The target is the flagellar assembly factor FliW from Deferribacterales, or possibly one domain of it.

Target sequence: METRKIMSSKLGEIEFNEADIITLSAPILGFPELNDFVLISNEKSYPFIWFQSVQDANICFILVEPGIFFPDYKPEISKRDLKILSIEEEKDVKLFGIVVVPDQPKNATVNLRAPLVVNVERKLSKQVILEDDKWQIKSPLFKNQD

The starting design is a 79-residue minibinder: MDYERALRLADELMREAERRADADFAAAGIDPTPEEKRAYLLLLLAQIGEERPEELAVFEKDPRLREIYDIVRAFSYGR

A model of the two together, with the target as the first chain:
Amino acid sequence: METRKIMSSKLGEIEFNEADIITLSAPILGFPELNDFVLISNEKSYPFIWFQSVQDANICFILVEPGIFFPDYKPEISKRDLKILSIEEEKDVKLFGIVVVPDQPKNATVNLRAPLVVNVERKLSKQVILEDDKWQIKSPLFKNQD
Amino acid sequence: MDYERALRLADELMREAERRADADFAAAGIDPTPEEKRAYLLLLLAQIGEERPEELAVFEKDPRLREIYDIVRAFSYGR
């Protein structure tokens, strides 16, 4: 099993198996040439998860599982997208929201409108733009809940 | 720097992050889950660490304090 090392600008030296590289079926908005990433999680940074480009060591997205912050977040993923991602059952869907942290931590947001949908077993992913407009691109991560 | 002093500096940073988090949640009327509080604490620790670059240099070199340095780096350059 072949491993690689990358000097991530955010994470320092990381080592990962080539077999763990997740391929995007379409690029994340704003990053048209980046298609190969690794998911990195550890107890020290939980609940944040890192989506590190293996093509550009300076590009690493901060992710959360949206259900941790938004328990009712259960968007419908189209059958076309499920097929593209080789997802056979709804329980096999992993959803991540991209987090943006501005100058003040209290203003951190998560993109609930365009989640990253991942098939971890097949190493396939796509950023899916949801049609339901109740999910917002800049959803406050820290908020009063009804 | 004295080893015990470095440990006290790390403890002070963690306590300051906790104080800011508690105050911010109270002011906003938020009762956070443990995961929400931990997420906020990590972001505040990164902010506090950026305010104190000389202390971060100590944490980078001390293996017992390196975790704080790693947290600050991970969240500071991703903004």

Every structure here is computed, and every verdict on binding comes from a prediction about the interface, not from a measurement.

The binder meets FliW mainly through helix 2. Its Ala39, Leu42 and Leu43 gather around target Phe48, while Arg38 and Gln47 hydrogen-bond to the backbone of target loops on either side. From helix 4, binder Ala74 and Phe75 lie against target Trp50. All substitutions below are in the binder, and each mutant is made from the running best and compared with it.

## Mutant 1: I30V + E35V

Ile30, in a binder loop, touches target Lys143 and Asn144, with a backbone hydrogen bond to the latter. Glu35, in helix 2, rests on target Tyr46 and Ile68.

The mutant outperforms the start in silico and becomes the running best, carrying both substitutions forward. Val30 keeps only Lys143, while Val35 adds Pro47 and binder Ala28 now reaches Asn144. Valine plausibly suits the nonpolar patch at 35 better than a carboxylate, though the two changes cannot be separated here.

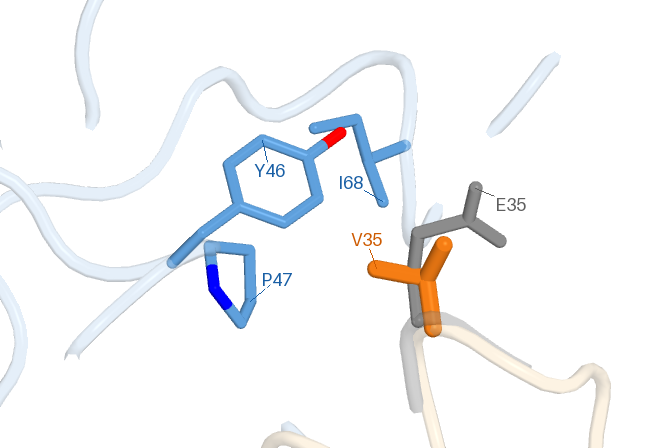
E35V beside target Tyr46, Pro47 and Ile68, with the old side chain gray, the new one orange and target residues blue. In every panel, a dashed line is a polar contact in that particular model; the text goes by what most predictions agree on, which may be fewer bonds.

## Mutant 2: L42F

Leu42, in helix 2, sits against target Ser45 and Phe48.

Predicted binding is far weaker, so leucine stays. Phe42 touches the same residues, but binder Arg73 loses target Lys10. The rigid ring may be too bulky for this spot and shift the binder.

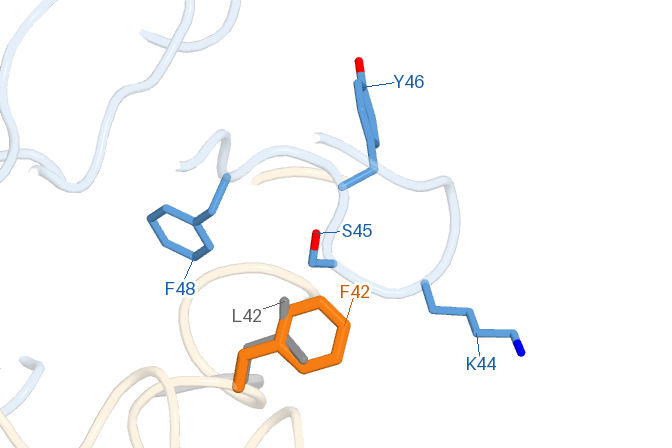
L42F with target Lys44, Ser45, Tyr46 and Phe48.

## Mutant 3: Q47K + Y77V

Gln47, in helix 2, hydrogen-bonds to the backbone of target Asp103 and leans on Pro105. Tyr77, in the binder's final loop, touches target Pro102.

The model finds binding about equally likely, and neither substitution is kept. Lys47 preserves the glutamine's contacts and adds a salt bridge to Asp103, and Val77 still meets Pro102. An exposed ion pair may gain little over contact with water.

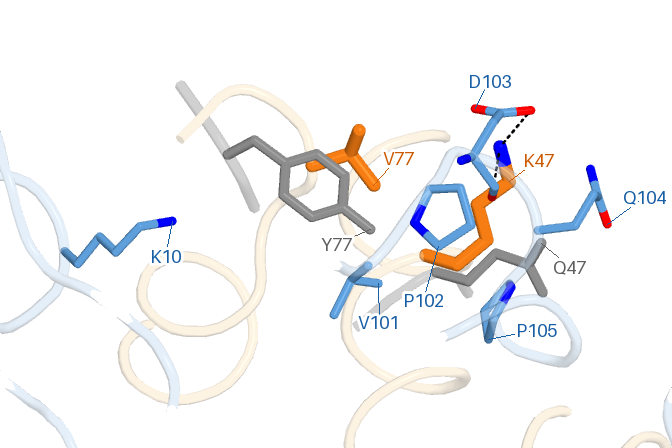
Q47K + Y77V with target Lys10 and the stretch from Val101 to Pro105.

## Mutant 4: D24L + R38Q

Asp24, in helix 1, only grazes target Asn144. Arg38, in helix 2, hydrogen-bonds to the backbone of target Glu43, Lys44 and Tyr46 and also lies against Tyr46.

This pair underperforms by a wide margin in silico and is dropped. Leu24 finds target Lys106 and binder Arg73 bonds to the Ser9 backbone, but Gln38 merely brushes Lys44 and Tyr46. The lost arginine bonds are the likeliest cause, since glutamine is shorter and offers fewer donors, although Leu24 may contribute.

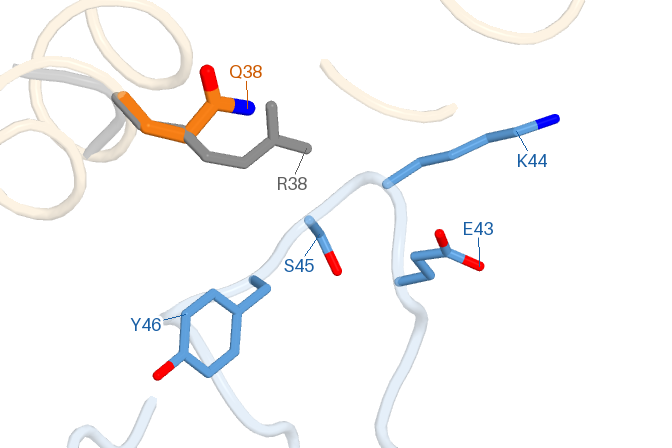
R38Q with target Glu43, Lys44, Ser45 and Tyr46.

## Mutant 5: E67I + R73E

Both positions are in helix 4, where Glu67 touches target Lys44 and Arg73 touches target Lys10.

By the model, the mutant is much less likely to bind, and it is set aside. Ile67 still meets Lys44, Glu73 has no lasting target contact, and binder Arg38 no longer rests against Tyr46. Placing an acid near Lys10 yields no salt bridge, and removing one near Lys44 may forfeit a useful attraction. Either change could be responsible.

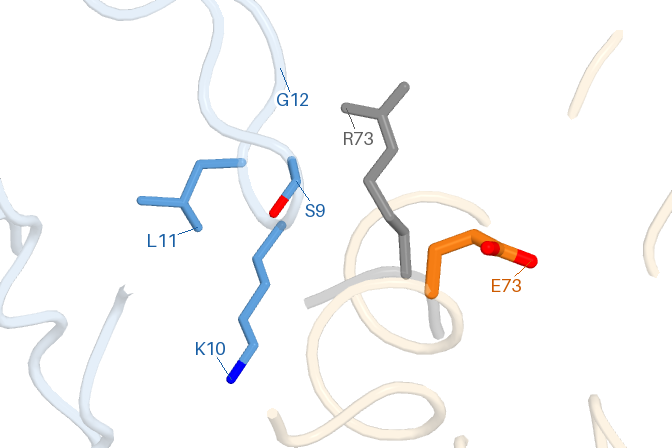
R73E with target Ser9, Lys10, Leu11 and Gly12.

## Mutant 6: L43Y + A74D

Leu43, in helix 2, nestles among target Phe48, Val101, Pro105 and Phe142. Ala74, in helix 4, faces target Trp50.

Predicted binding falls steeply, and both substitutions are discarded. The model cannot place this binder reliably, so there are no new contacts to read. Tyrosine could crowd the hydrophobic pocket, and aspartate would press a charge against an aromatic ring.

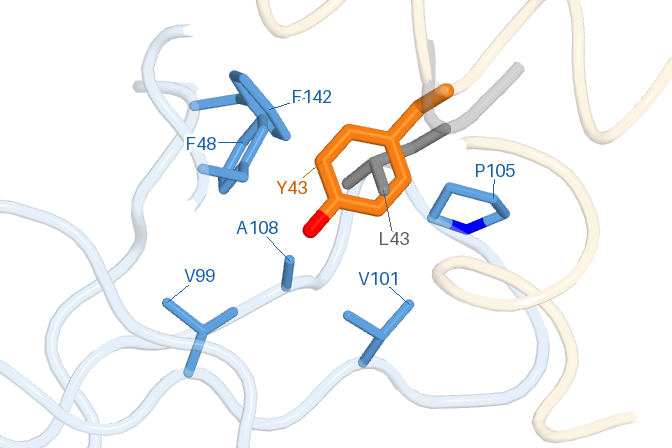
L43Y with target Phe48, Val99, Val101, Pro105, Ala108 and Phe142.

## Mutant 7: L42T

Threonine replaces the helix 2 leucine that touches target Ser45 and Phe48.

The mutant underperforms the running best in silico and is not kept. Thr42 hardly reaches Phe48, and binder Arg38 loses its bond to the Lys44 backbone. With phenylalanine apparently too large and threonine too short, the site seems to select for shape.

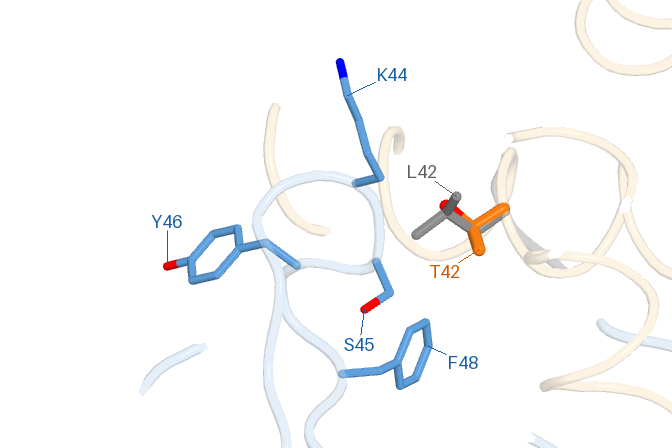
L42T with target Lys44, Ser45, Tyr46 and Phe48.

## Mutant 8: L42M + L43Q

These adjacent helix 2 leucines share target Phe48. Leu42 also meets Ser45, and Leu43 meets Val101, Pro105 and Phe142.

Binding becomes far less likely by the model, so both leucines remain. No dependable bound arrangement emerges. A polar amide in the greasy pocket at 43 is a reasonable suspect, but methionine at 42 is not tested alone.

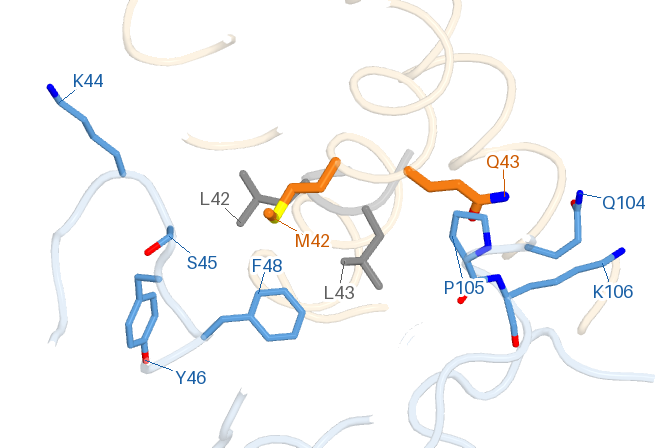
L42M + L43Q laid onto the earlier design's pose, with target Lys44 to Tyr46, Phe48 and Gln104 to Lys106.

## Mutant 9: A39G + R73P

Ala39, in helix 2, is tucked among target Pro47, Phe48, Phe69 and Phe142. Arg73, in helix 4, touches target Lys10.

The result is much weaker predicted binding, and the running best stands. The binder's position on FliW is now uncertain. Glycine removes a well-enclosed methyl group and favors helices less, while proline lacks the backbone NH a helix uses, so either could unsettle the interface.

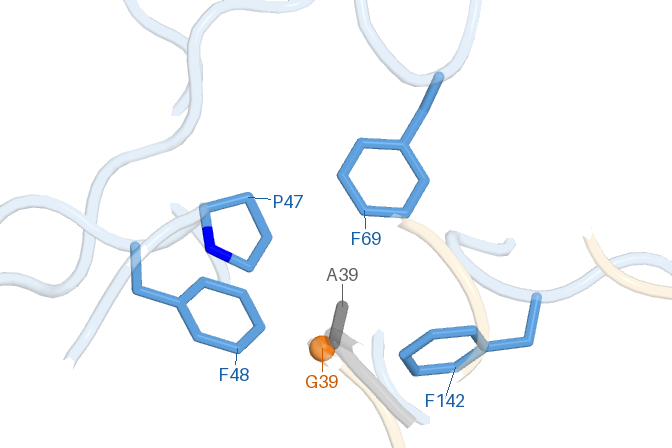
A39G with target Pro47, Phe48, Phe69 and Phe142.

## Mutant 10: E50Q

Glu50 belongs to helix 2 but makes no persistent contact with FliW.

Predicted binding is essentially unchanged, and glutamate is retained. Gln50 also stays clear of the target, which suggests that this charge matters little to the interface.

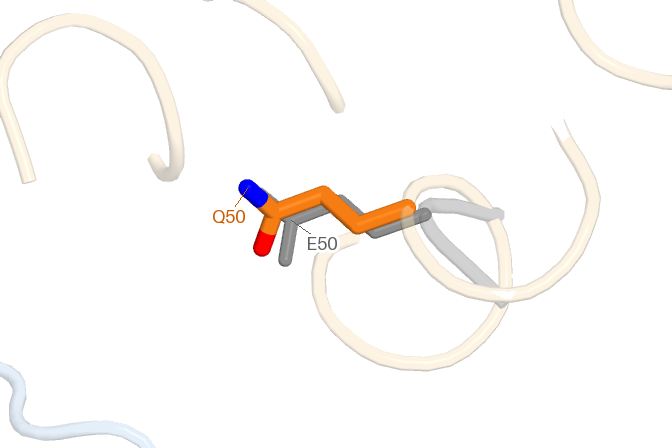
E50Q, with no target residue close enough to draw.

## Mutant 11: A28S + L43K

Ala28, in helix 1, touches target Asn144. Leu43 occupies the pocket of target Phe48, Val101, Pro105 and Phe142.

In silico, the mutant falls far behind and is abandoned. The model settles on no trustworthy complex. Burying a lysine charge among nonpolar side chains is probably the larger cost, though the serine's share is unknown.

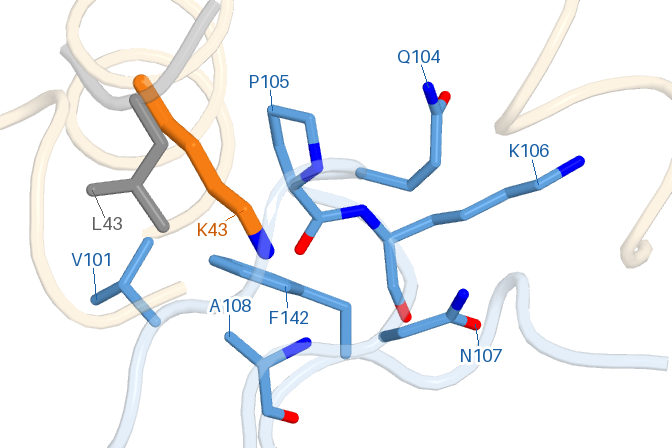
L43K laid onto the earlier design's pose, with target Val101, Gln104 to Ala108, and Phe142.

## Mutant 12: M14K

Met14 lies in helix 1 and has no regular contact with the target.

Predicted binding is stronger, and M14K joins the running best. Lys14 does not engage FliW either. The new contacts appear elsewhere: binder Ala74 and Tyr77 form backbone hydrogen bonds with target Lys10, and Tyr77 settles against Ser9. The effect seems indirect, perhaps a small shift in how the helices sit, but the contacts do not show how lysine causes it.

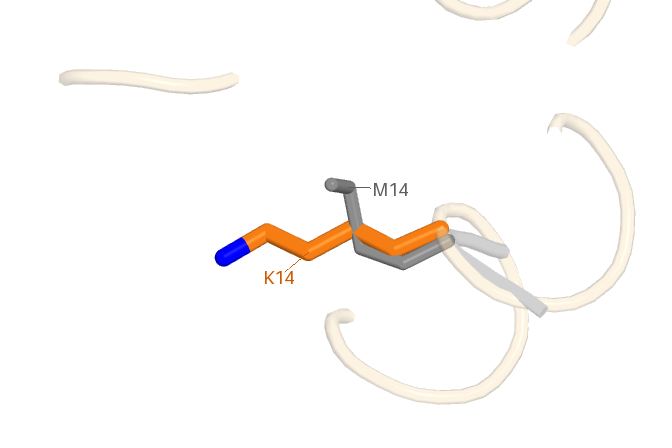
M14K, with no target residue near enough to be shown.

## Mutant 13: D24Q + V35E

Asp24, in helix 1, skims target Asn144. Val35, which here reverts to the starting glutamate, covers target Tyr46, Pro47 and Ile68.

The model rates this mutant less likely to bind, and it goes no further. Gln24 makes only glancing contacts, and Glu35 loses Pro47. Binder Arg38 slips off the Tyr46 side chain, while binder Phe25 and Tyr40 lose target Asn144. This fits a nonpolar preference at 35, although D24Q clouds the comparison.

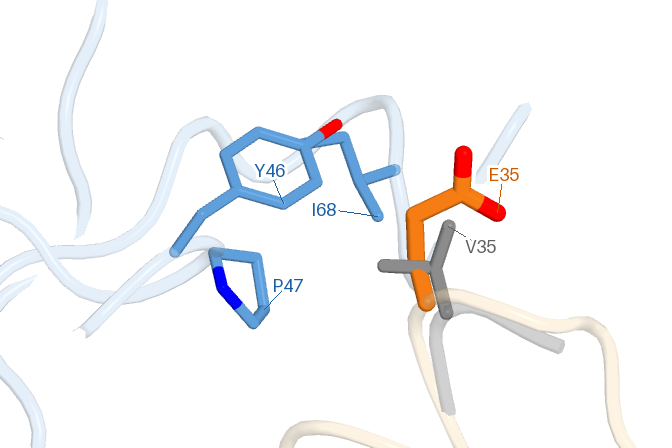
V35E with target Tyr46, Pro47 and Ile68.

## Mutant 14: L42N

Asparagine, similar in size but polar, replaces the leucine against target Ser45 and Phe48.

The mutant underperforms heavily in silico, and Leu42 stays. Asn42 hydrogen-bonds to the backbone of Ser45 and Tyr46 but gives up Phe48. Binder Arg38 loses its Lys44 bond, and Phe25 and Tyr40 lose Asn144. The new hydrogen bonds apparently cannot replace a well-fitted hydrophobic contact.

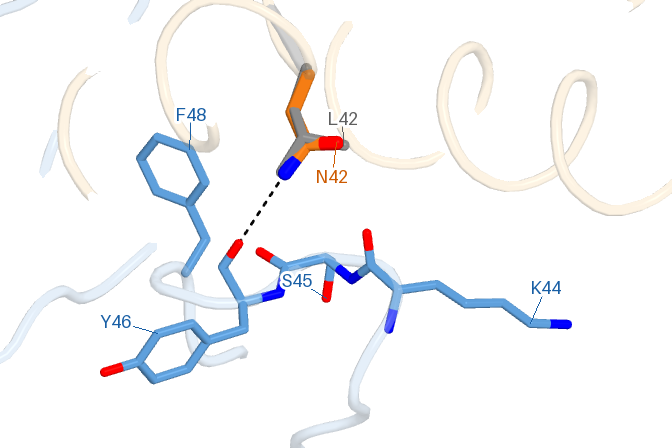
L42N with target Lys44, Ser45, Tyr46 and Phe48.

## Mutant 15: A39I

The methyl group of Ala39 is enclosed by target Pro47, Phe48, Phe69 and Phe142.

With isoleucine, predicted binding is far weaker, so alanine is kept. The model gives no reliable placement for the binder. Because this substitution comes alone and remains nonpolar, the likely problem is a lack of room for a branched side chain.

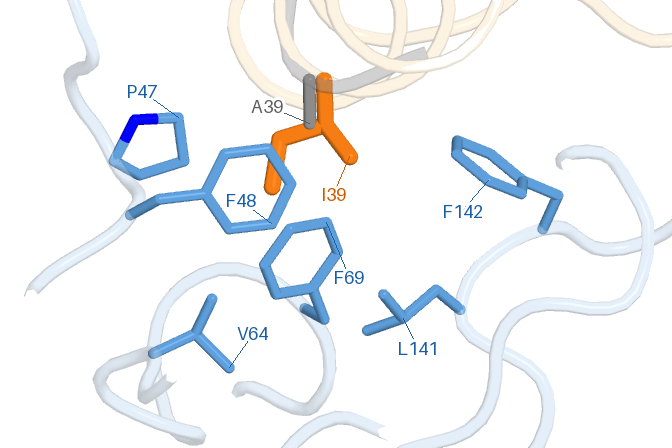
A39I with target Pro47, Phe48, Val64, Phe69, Leu141 and Phe142.

## Mutant 16: V35Y

Val35, in helix 2, lies across target Tyr46, Pro47 and Ile68.

By the model, binding is less likely, and valine remains. Tyr35 keeps Tyr46 and Ile68 but misses Pro47, and binder Arg38 shifts its packing from Tyr46 to Pro47. Glutamate also missed Pro47, so a compact nonpolar side chain seems to fit this patch best.

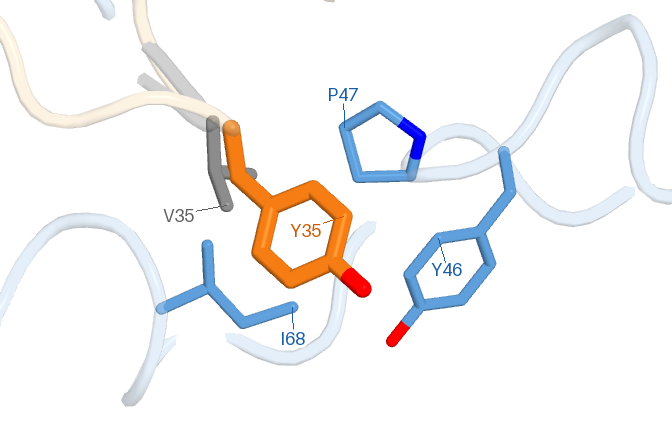
V35Y with target Tyr46, Pro47 and Ile68.

## Mutant 17: F25N + A28Q

Phe25 and Ala28, both in helix 1, rest against target Asn144.

Predicted binding drops sharply, and neither substitution is adopted. Gln28 keeps the contact and adds a bond to the Asn144 backbone, but Asn25 falls away from the target. Binder Tyr40, Tyr77 and Arg79 lose hydrogen bonds to target Asn144, Lys10 and Pro102, respectively. Such scattered losses suggest a shifted binder, perhaps because the phenyl ring also supports its fold.

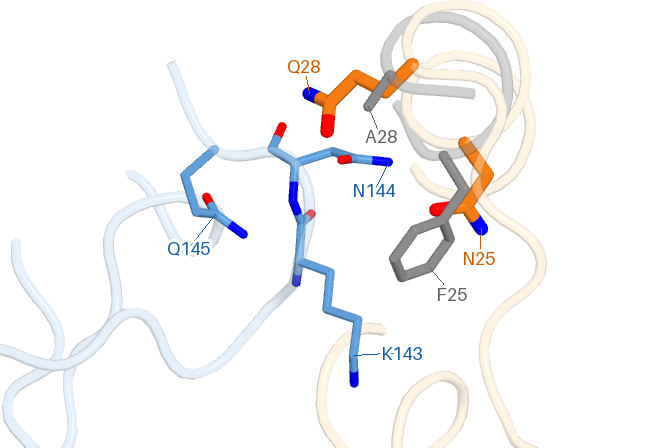
F25N + A28Q with target Lys143, Asn144 and Gln145.

## Mutant 18: A39N + L43I

Ala39 and Leu43, a turn apart on helix 2, share target Phe48 and Phe142. Ala39 also touches Pro47 and Phe69, and Leu43 touches Val101 and Pro105.

The pair greatly underperforms in silico and is rejected. No convincing docked structure results. Asparagine is probably too large and polar for position 39, so this says little about isoleucine at 43.

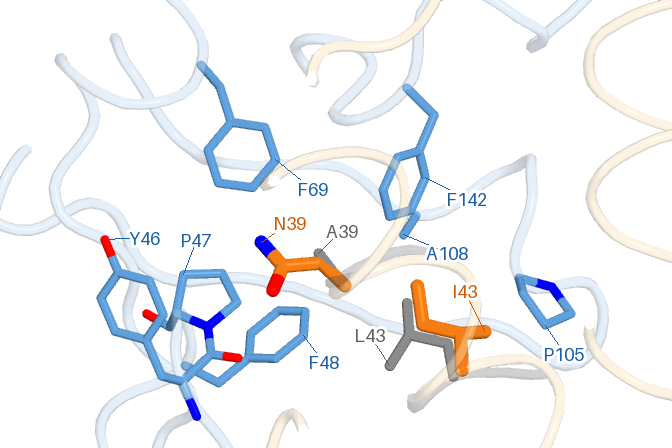
A39N + L43I laid onto the earlier design's pose, with target Tyr46, Pro47, Phe48, Phe69, Pro105, Ala108 and Phe142.

## Final design and what FliW wants

The overall best is mutant 12, which carries M14K + I30V + E35V. Its predicted binding is far stronger than that of the start, and its interface is modelled with confidence.

Final sequence: MDYERALRLADELKREAERRADADFAAAGVDPTPVEKRAYLLLLLAQIGEERPEELAVFEKDPRLREIYDIVRAFSYGR

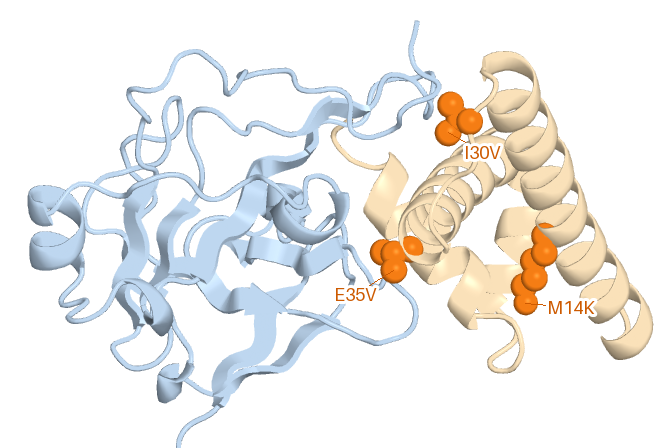
The whole final complex, with the target pale blue, the binder pale orange and side chains that differ from the start as orange spheres.

The predictions favor a closely fitted, nonpolar helix 2 over target Phe48 and its neighbors. Binder position 39 suits the small methyl of alanine. Position 42 prefers leucine to aromatic, shorter or polar replacements. Leucine also fills the pocket at 43, although it was only ever changed alongside another residue. At 35, compact valine reaches target Pro47 where glutamate and tyrosine do not.

Around this core, the modelled interface relies on binder Arg38 bonding to the backbone of the target's Glu43 to Tyr46 loop. Binder Ala74 and Phe75 cover target Trp50, Arg73 and Tyr77 meet Ser9 and Lys10, and Phe25, Ala28 and Tyr40 hold Asn144. These are worth preserving, though none is tested alone. Lysine at 14 is favored despite lying off the interface, while removing the charge at 50 makes little difference.

The predictions argue against extra bulk at 35, 39 or 42, against polar or charged groups in the hydrophobic core and, more tentatively, against glycine or proline in the contacting helices. An added hydrogen bond or salt bridge is no guarantee of stronger predicted binding, especially when it costs nonpolar packing.